# Designing an antibody Fv against a TonB C-terminal domain

The target is a TonB C-terminal domain-containing protein from Microvirga.

Target sequence: MPEGIQGVVRPNSKAGRVLHINTLREVFQALQACWHPPGGSGYSGQEITLRLSFKRNGEVLGKPRITYYKPGTQGEQRESFTRSVREAFERCTPFPFTESFGAAIAGRIFSFRFVDAQPM

Starting Fv, numbered sequentially along each chain: VH: EVQLQQSGTVLARPGTSVKMSCKASGYTFTDGSMHWVKQRPGQGLEWIGSIDIEKGKTNYKQKFKGKAKLTAVTSASTAYMEVNSLTNEDSAVYYCTREADFHTMDYWGQGTLVTVSA VL: DIQMTQTTSSLSASLGDRVTIGCRASQDISDDRNWYQQKPDGAVRLLIYYLNKLQSGVPSRFSGSGSGTHFSLTISNLEQEDIGTYFCHQDLTSTETFGSGTKLEIK

Predicted starting complex, target first:
């Protein structure tokens, strides 16, 4: 069964705050701005894939679930990585969905790959 | 390695309370929740409730509200459950088990046997 | 609360058999379906999470499947160490629930 809406979330220190979300691209932009991976200025190499849905109003619907984990190269603890992701959602949800966008995506499944690795 | 070490066997009288402990090691204690599960002799597993370790927020199965109290001391990496007003129905093995963020209960303690008798 | 039904309370099988243990939820619980094994000494471990994902350290002869309100645990090539009681579990809702368990005996 194919996962619903899929995309990659990478750290982006230059990402600006998104005031209104009306497109799928803006969801990913908002989440990139919210996510602060653990550690200093380097990349850990860790990745998780997180499956979740949103309510019409931008709150997370139900419990997000990890469907894949890739460990880092330096013995980094998974828990600090997953905590950083949890904090991103706590910090930035409810997402500011427009009424029409919220209605269109409510309950739909997203599969987010949180990747703390240097872009190719 | 994740480990949950539970306190030892308790022999208690009806009407008293018991407070049992679950000491965690091998992970960051504040990252996730601690769950508690009851098993009466010859019976299945019964979920009691959970505590979000960082925020202290608790959820209880309805029958355990007011009966069980979940707490945690983060500086000691220890979760606690207190069961009050003990009766014979509270004689059971009680397990603690952790839920990592975005996962399910993946590591279990060895269980604490509570026996309530006159 | 969501009811989790394991109709088979006890199951007897031979070494090497393929065994399937079923569970039915009182409503659709998405993929929030897990399986736990309790050994005769009381030790409990997670086998399968999120419907069909194998927990680290669990042999690949264990697998999960299902859809709607029905799901199952399959043990291929049954081994002596697989003796124990198997519980289905749901964690979709804030009040989590277990099935009543299926005791697996080998003879």
């Amino acid at each position: 069964m194919p996962e619903g809406i899929q995309g990659v979330v990478r750290p982006n220190s230059k990402a600006g705050r998104v005031l209104h979300i009306n497109t799928l691209r803006e969801v990913f932009q908002a989440l990139q701005a919210c996510w602060h991976p653990p550690g200093g200025s380097g990349y850990s190499g860790q990745e998780i894939t997180l499956r979740l849905s949103f309510k019409r109003n931008g709150e997370v619907l139900g419990k997000p679930r990890i469907t894949y984990y890739k460990p880092g190269t330096q013995g980094e603890q998974r828990e600090s990585f997953t905590r950083s992701v949890r904090e991103a959602f706590e910090r930035c949800t409810p997402f500011p969905f427009t009424e029409s966008f919220g209605a269109a995506i409510a309950g739909r499944i997203f599969s987010f790959r949180f990747v703390d690795a240097q872009p190719m | 390695e994740v480990q949950l070490q539970q306190s030892g066997t308790v022999l208690a009288r009806p009407g008293t309370s018991v407070k049992m402990s679950c000491k965690a090691s091998g992970y960051t204690f504040t990252d996730g929740s601690m769950h508690w599960v009851k098993q009466r002799p010859g019976q299945g597993l019964e979920w009691i409730g959970s505590i979000d370790i960082e925020k202290g927020k608790t959820n209880y199965k309805q029958k355990f509200k007011g009966k069980a109290k979940l707490t945690a001391v983060t500086s000691a990496s220890t979760a606690y459950m207190e069961v009050n007003s003990l009766t014979n129905e509270d004689s059971a093995v009680y397990y603690c088990t952790r839920e990592a963020d975005f996962h399910t209960m993946d590591y279990w303690g060895q269980g604490t046997l509570v026996t309530v008798s006159a | 609360d969501i009811q989790m039904t394991q109709t088979t309370s006890s199951l007897s099988a031979s070494l090497g058999d393929r065994v399937t243990i079923g569970c039915r939820a009182s409503q659709d619980i998405s993929d929030d379906r897990n399986w736990y094994q309790q050994k005769p000494d009381g030790a409990v471990r997670l086998l399968i999470y999120y419907l069909n994902k194998l927990q680290s350290g669990v042999p690949s002869r264990f697998s999960g499947s299902g859809s709607g309100t029905h799901f199952s645990l399959t043990i291929s090539n049954l081994e002596q160490e697989d003796i124990g009681t198997y519980f289905c579990h749901q964690d979709l809702t804030s009040t989590e629930t277990f099935g009543s368990g299926t005791k697996l005996e080998i003879k």

Every structure and outcome here is a computational prediction, not a measurement.

## 1. VL D91E

Here is the verdict on VL D91E: predicted binding is about the same. In CDR-L3, the aspartate forms a salt bridge and a backbone hydrogen bond with target R65. The longer glutamate keeps both, packs against R65 and also pairs with target K63. Either acid seems to suit this basic patch, and the starting Fv remains the working design.

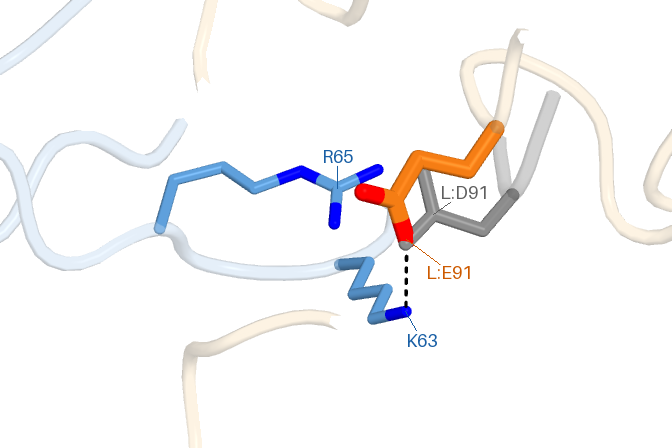
VL D91E beside target K63 and R65, with the old side chain gray, the new one orange and target residues blue. Only one of the repeated predictions is pictured each time, with dashes for its possible hydrogen bonds; a bond that most other predictions lack is treated as absent in the text.

## 2. VL D91L

With VL D91L, modelled binding drops sharply. Leucine resembles aspartate in shape but cannot form a salt bridge with target R65, and the mutant has no reliable placement on the target. Since glutamate is tolerated, negative charge is probably what matters here. VL D91 stays.

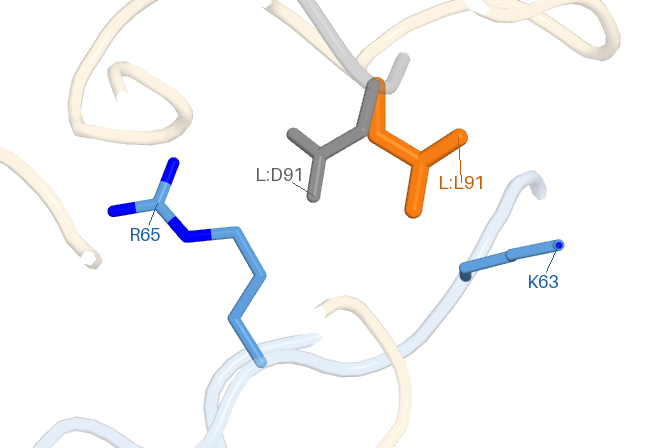
VL D91L with target K63 and R65.

## 3. VH T30R/D31G/F102L

VH T30R/D31G/F102L comes back with far lower predicted affinity. In the working design, VH T30 grazes target R86, and VH D31 forms salt bridges with target R83 and R86. VH F102, in CDR-H3, nestles between strand and helix against target L50, P64, R65, I66, T82, V85 and R86.

The mutant cannot be placed with confidence and is discarded. Added positive charge, a missing acid and a smaller hydrophobic anchor could each contribute.

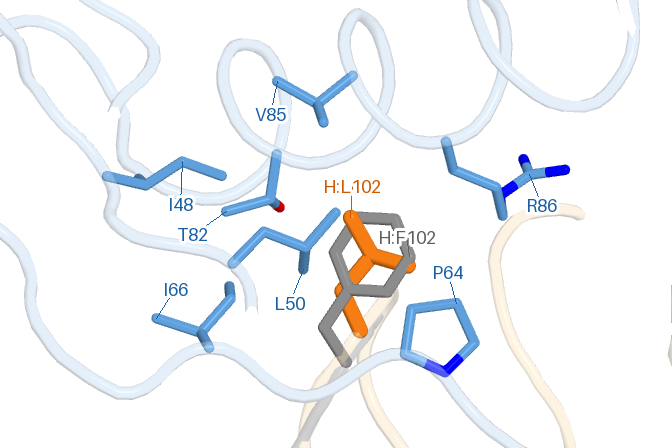
VH F102L amid target I48, L50, P64, I66, T82, V85 and R86.

## 4. VH D101K

VH D101K is likely a setback. The CDR-H3 aspartate pairs with R86 on the target helix, whereas the lysine mutant yields no dependable pose. A positive charge is plausibly repelled by target R83 and R86. The working design is unchanged.

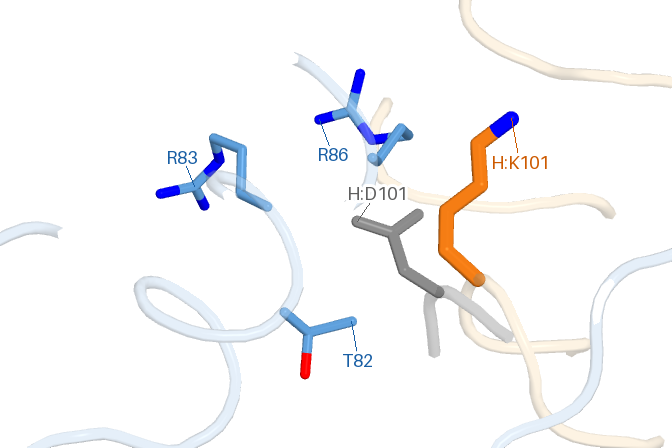
VH D101K near target T82, R83 and R86.

## 5. VL K53L

Think of VL K53L as an upgrade to predicted binding. The CDR-L2 lysine only brushes T67 on a target strand, while leucine packs against it. A nonpolar side chain may suit the threonine's methyl group, and shedding positive charge may help near so many arginines. Although VH D31 loses its salt bridge to target R86, this mutant becomes the working design.

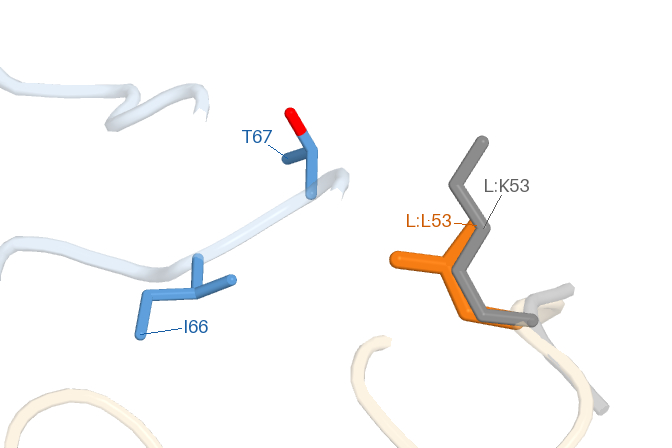
VL K53L beside target I66 and T67.

## 6. VH G26N/R98T/F102L

The verdict on VH G26N/R98T/F102L is weaker predicted binding. VH G26 only skims target Q77, and the asparagine finds no lasting partner. Threonine at VH 98 gives up the arginine's salt bridge to target E79. Leucine at VH 102 merely grazes target R65 and I109, without the phenylalanine's broad packing or its backbone hydrogen bond to target I66.

The Fv shifts, and the mutant is set aside. Losing the aromatic anchor is a plausible cause, though it is not tested alone.

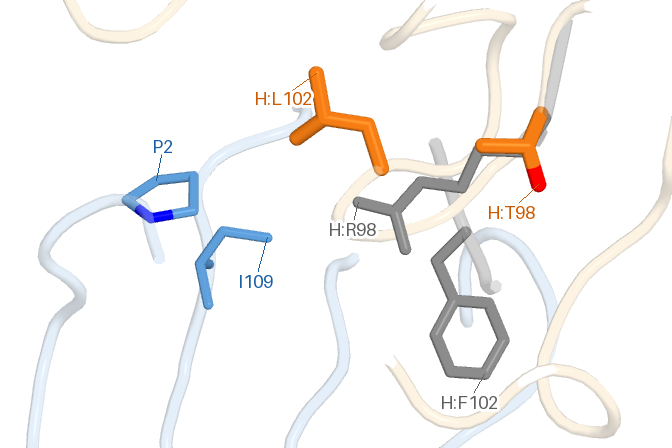
VH F102L and R98T with target P2 and I109, the old binder laid onto the new pose.

## 7. VH D101W

With VH D101W, modelled binding falls. Tryptophan lies against target R83 and R86, as aromatic rings often do with arginine, but gives up the salt bridge to R86. VH E99 gains a salt bridge to target K63, while VH Y27, D31 and R98 lose packing on the helix. The losses apparently outweigh the gains in this background, so the mutation is not kept.

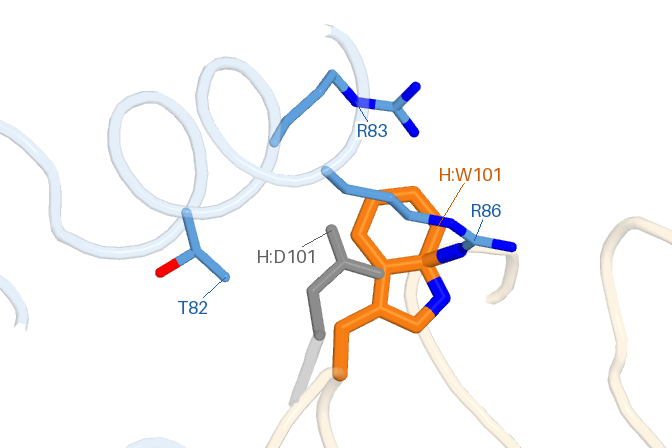
VH D101W with target T82, R83 and R86.

## 8. VH G32E/D52W and VL L53Y

For VH G32E/D52W with VL L53Y, predicted affinity is far down. Neither VH position has a lasting target contact beforehand, while VL L53 rests on target T67. All three side chains grow, so crowding is conceivable, but without a trustworthy pose the cause stays open. None is carried forward.

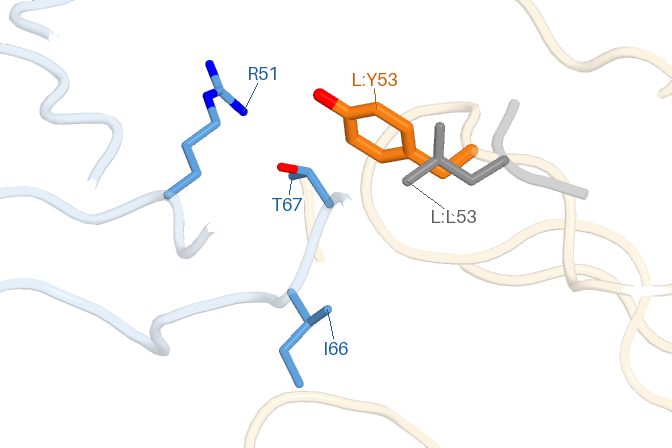
VL L53Y near target R51, I66 and T67.

## 9. VH T104S

VH T104S is likely a step back. The CDR-H3 threonine makes no persistent contact, and serine, one methyl group smaller, just brushes target R65. These contacts do not explain the decline. The working design keeps threonine.

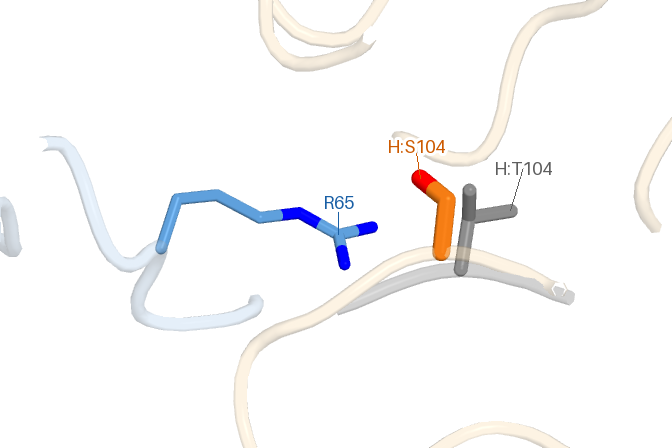
VH T104S beside target R65.

## 10. VH D101W and VL D32N/L51Y

Think of VH D101W with VL D32N/L51Y as a gain in predicted binding. The tryptophan packs on target T82, R83 and R86. In CDR-L1, VL D32N exchanges a salt bridge with target R65 for glancing contacts with the L61–K63 loop. In CDR-L2, VL Y51 reaches target M1, where leucine had no steady partner.

The pose shifts, and VH E99 now pairs with both target K63 and R65, perhaps replacing the lost acid. Since VH D101W alone fares worse, the benefit seems to depend on one or both VL mutations. All three enter the working design.

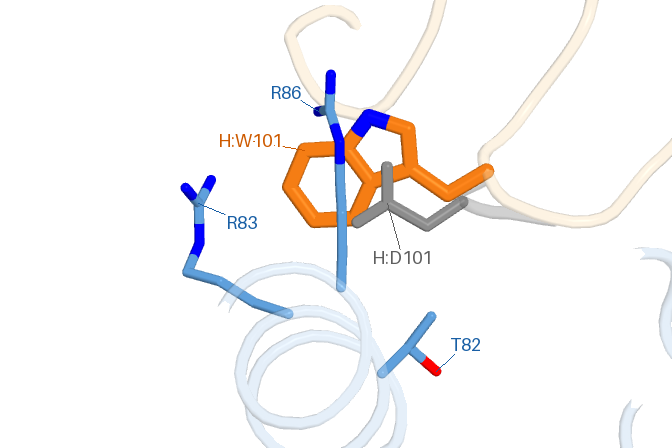
VH D101W against target T82, R83 and R86.

## 11. VH W101E

Here is how VH W101E fares: it is predicted to bind much worse. Glutamate restores a salt bridge to target R86 and still packs on T82 and R86, but no longer on R83. Elsewhere, VH E99 loses its bridge to target R65, and VH F102 loses contact with target I48. In this pose, the large ring may support neighboring CDR-H3 contacts in a way that a charge pair cannot. Tryptophan stays.

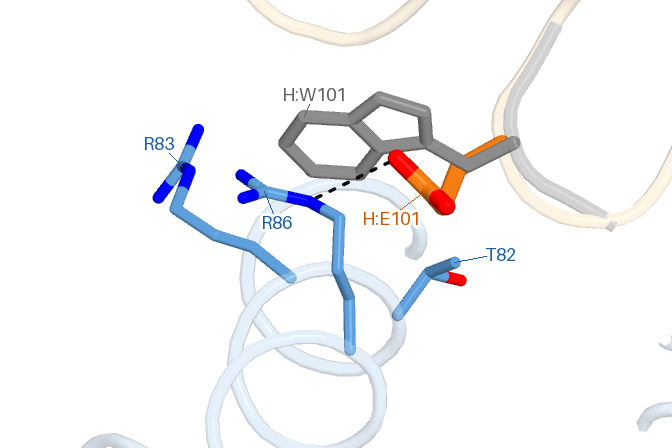
VH W101E with target T82, R83 and R86.

## 12. VH H103Y/T104S and VL S94K

With VH H103Y/T104S and VL S94K, modelled binding rises. Tyrosine keeps the histidine's backbone hydrogen bond to target R65 and packing on I66, and extends to target R78, adding packing and a hydrogen bond. VH 104 hydrogen-bonds to target R65 as either threonine or serine, while neither residue at VL 94 makes steady contact. VL Y51 also gains a hydrogen bond to target E3 and packing on I109.

The longer reach of VH Y103 is an appealing explanation, but no mutant isolates it. All three mutations join the working design.

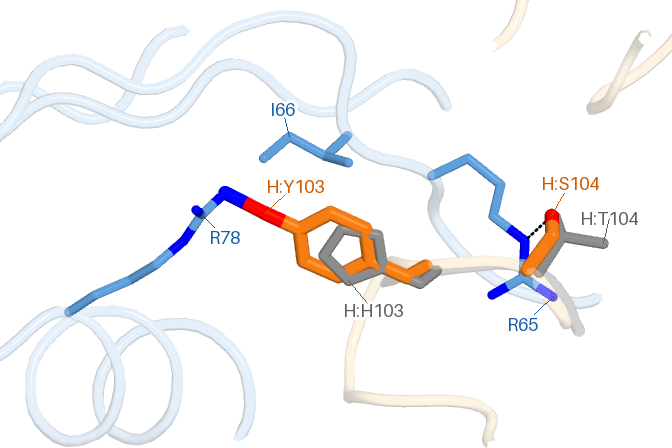
VH H103Y and T104S with target R65, I66 and R78.

## 13. VL S30L

VL S30L registers a steep fall in predicted affinity. The CDR-L1 serine scarcely reaches target L61, and leucine packs against it. However, VH Y103 loses its packing on target R78, and VL Y51 its hydrogen bond to target E3. Added bulk at this edge may disturb more valuable contacts elsewhere. Serine is retained.

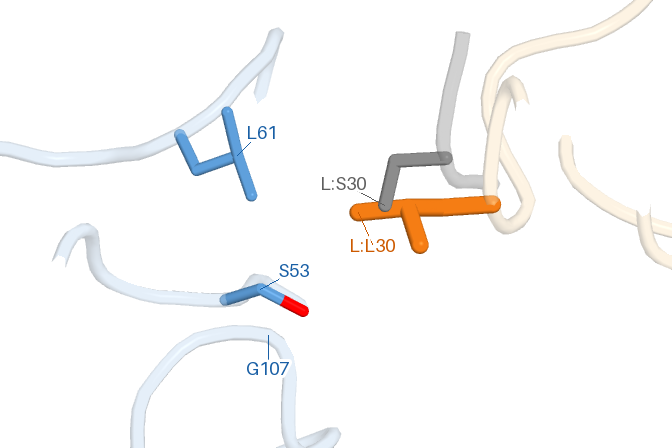
VL S30L near target S53, L61 and G107.

## 14. VL L92F

VL L92F is likely a loss. The CDR-L3 leucine already sits on target L61, and phenylalanine extends that contact to G62. VL N32 gains a hydrogen bond to the backbone of target K63, but VL Y51 loses target E3 and I109, and VH F102 loses target I48. The larger ring may nudge the Fv out of its fit, and leucine stays.

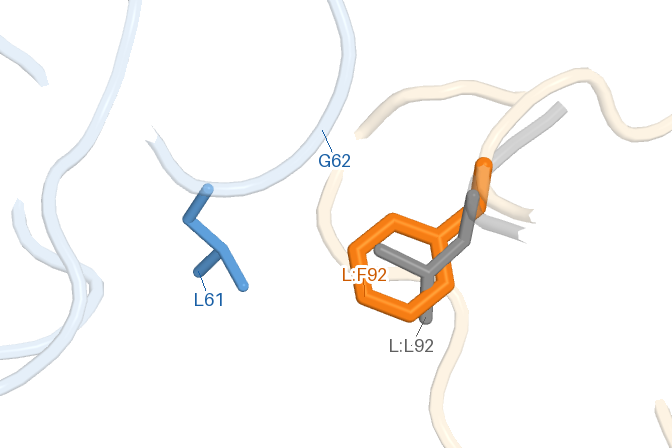
VL L92F against target L61 and G62.

## 15. VH G32S and VL S30L/L92F

Think of VH G32S with VL S30L/L92F as a large downgrade to predicted binding. VH 32 lacks steady contact before and after. VL L30 only skims target S53 and L61, while VL F92 again covers L61 and G62. VH D31 regains a salt bridge to target R83, but VH E54 loses one to R86. Both VL mutations are unfavorable alone, and this combination does not rescue them, so it is dropped.

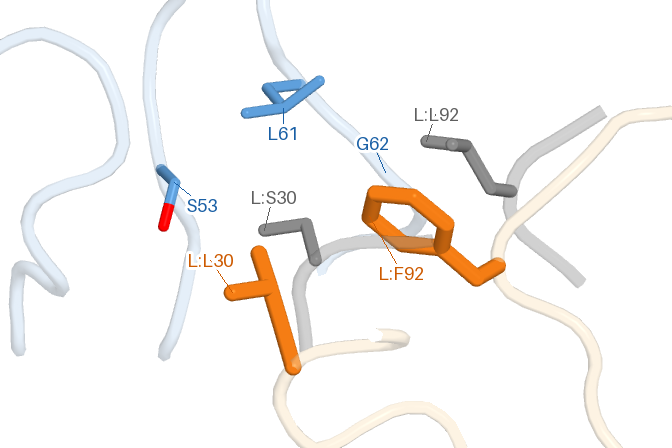
VL L92F and S30L with target S53, L61 and G62.

## What this target wants

The best design is mutant 12, carrying VH D101W/H103Y/T104S and VL D32N/L51Y/K53L/S94K. It is predicted to bind far better than the starting Fv.

Final sequence: VH: EVQLQQSGTVLARPGTSVKMSCKASGYTFTDGSMHWVKQRPGQGLEWIGSIDIEKGKTNYKQKFKGKAKLTAVTSASTAYMEVNSLTNEDSAVYYCTREAWFYSMDYWGQGTLVTVSA VL: DIQMTQTTSSLSASLGDRVTIGCRASQDISDNRNWYQQKPDGAVRLLIYYYNLLQSGVPSRFSGSGSGTHFSLTISNLEQEDIGTYFCHQDLTKTETFGSGTKLEIK

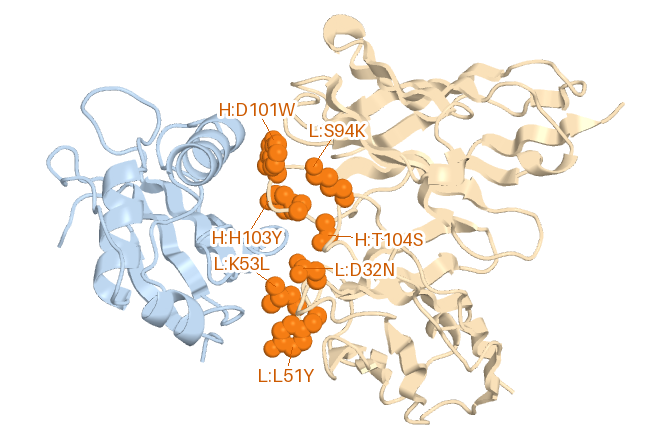
The whole final complex, with the target pale blue, the binder pale orange and side chains that differ from the start as orange spheres.

The predictions favor an aromatic CDR-H3. VH F102 sits among target I48, L50, P64, T82, V85 and R86, with a backbone hydrogen bond to I66. Beside it, VH Y103 reaches target R78 and VH W101 covers target R86, although the tryptophan is favored only with accompanying mutations.

They also favor acids facing the target's basic residues: VL D91, VL E96 and VH E99 at K63 and R65, and VH E54 at R83 and R86. Along the target's strands, VL Y50 packs on R51 and R65, and nonpolar VL L53 on R51 and T67.

The models argue against removing the charge at VL 91, placing lysine at VH 101, replacing the established VH W101 with glutamate, and enlarging VL 30 or 92 beside target L61. Both combinations containing VH F102L also fare worse, so that ring is best left in place.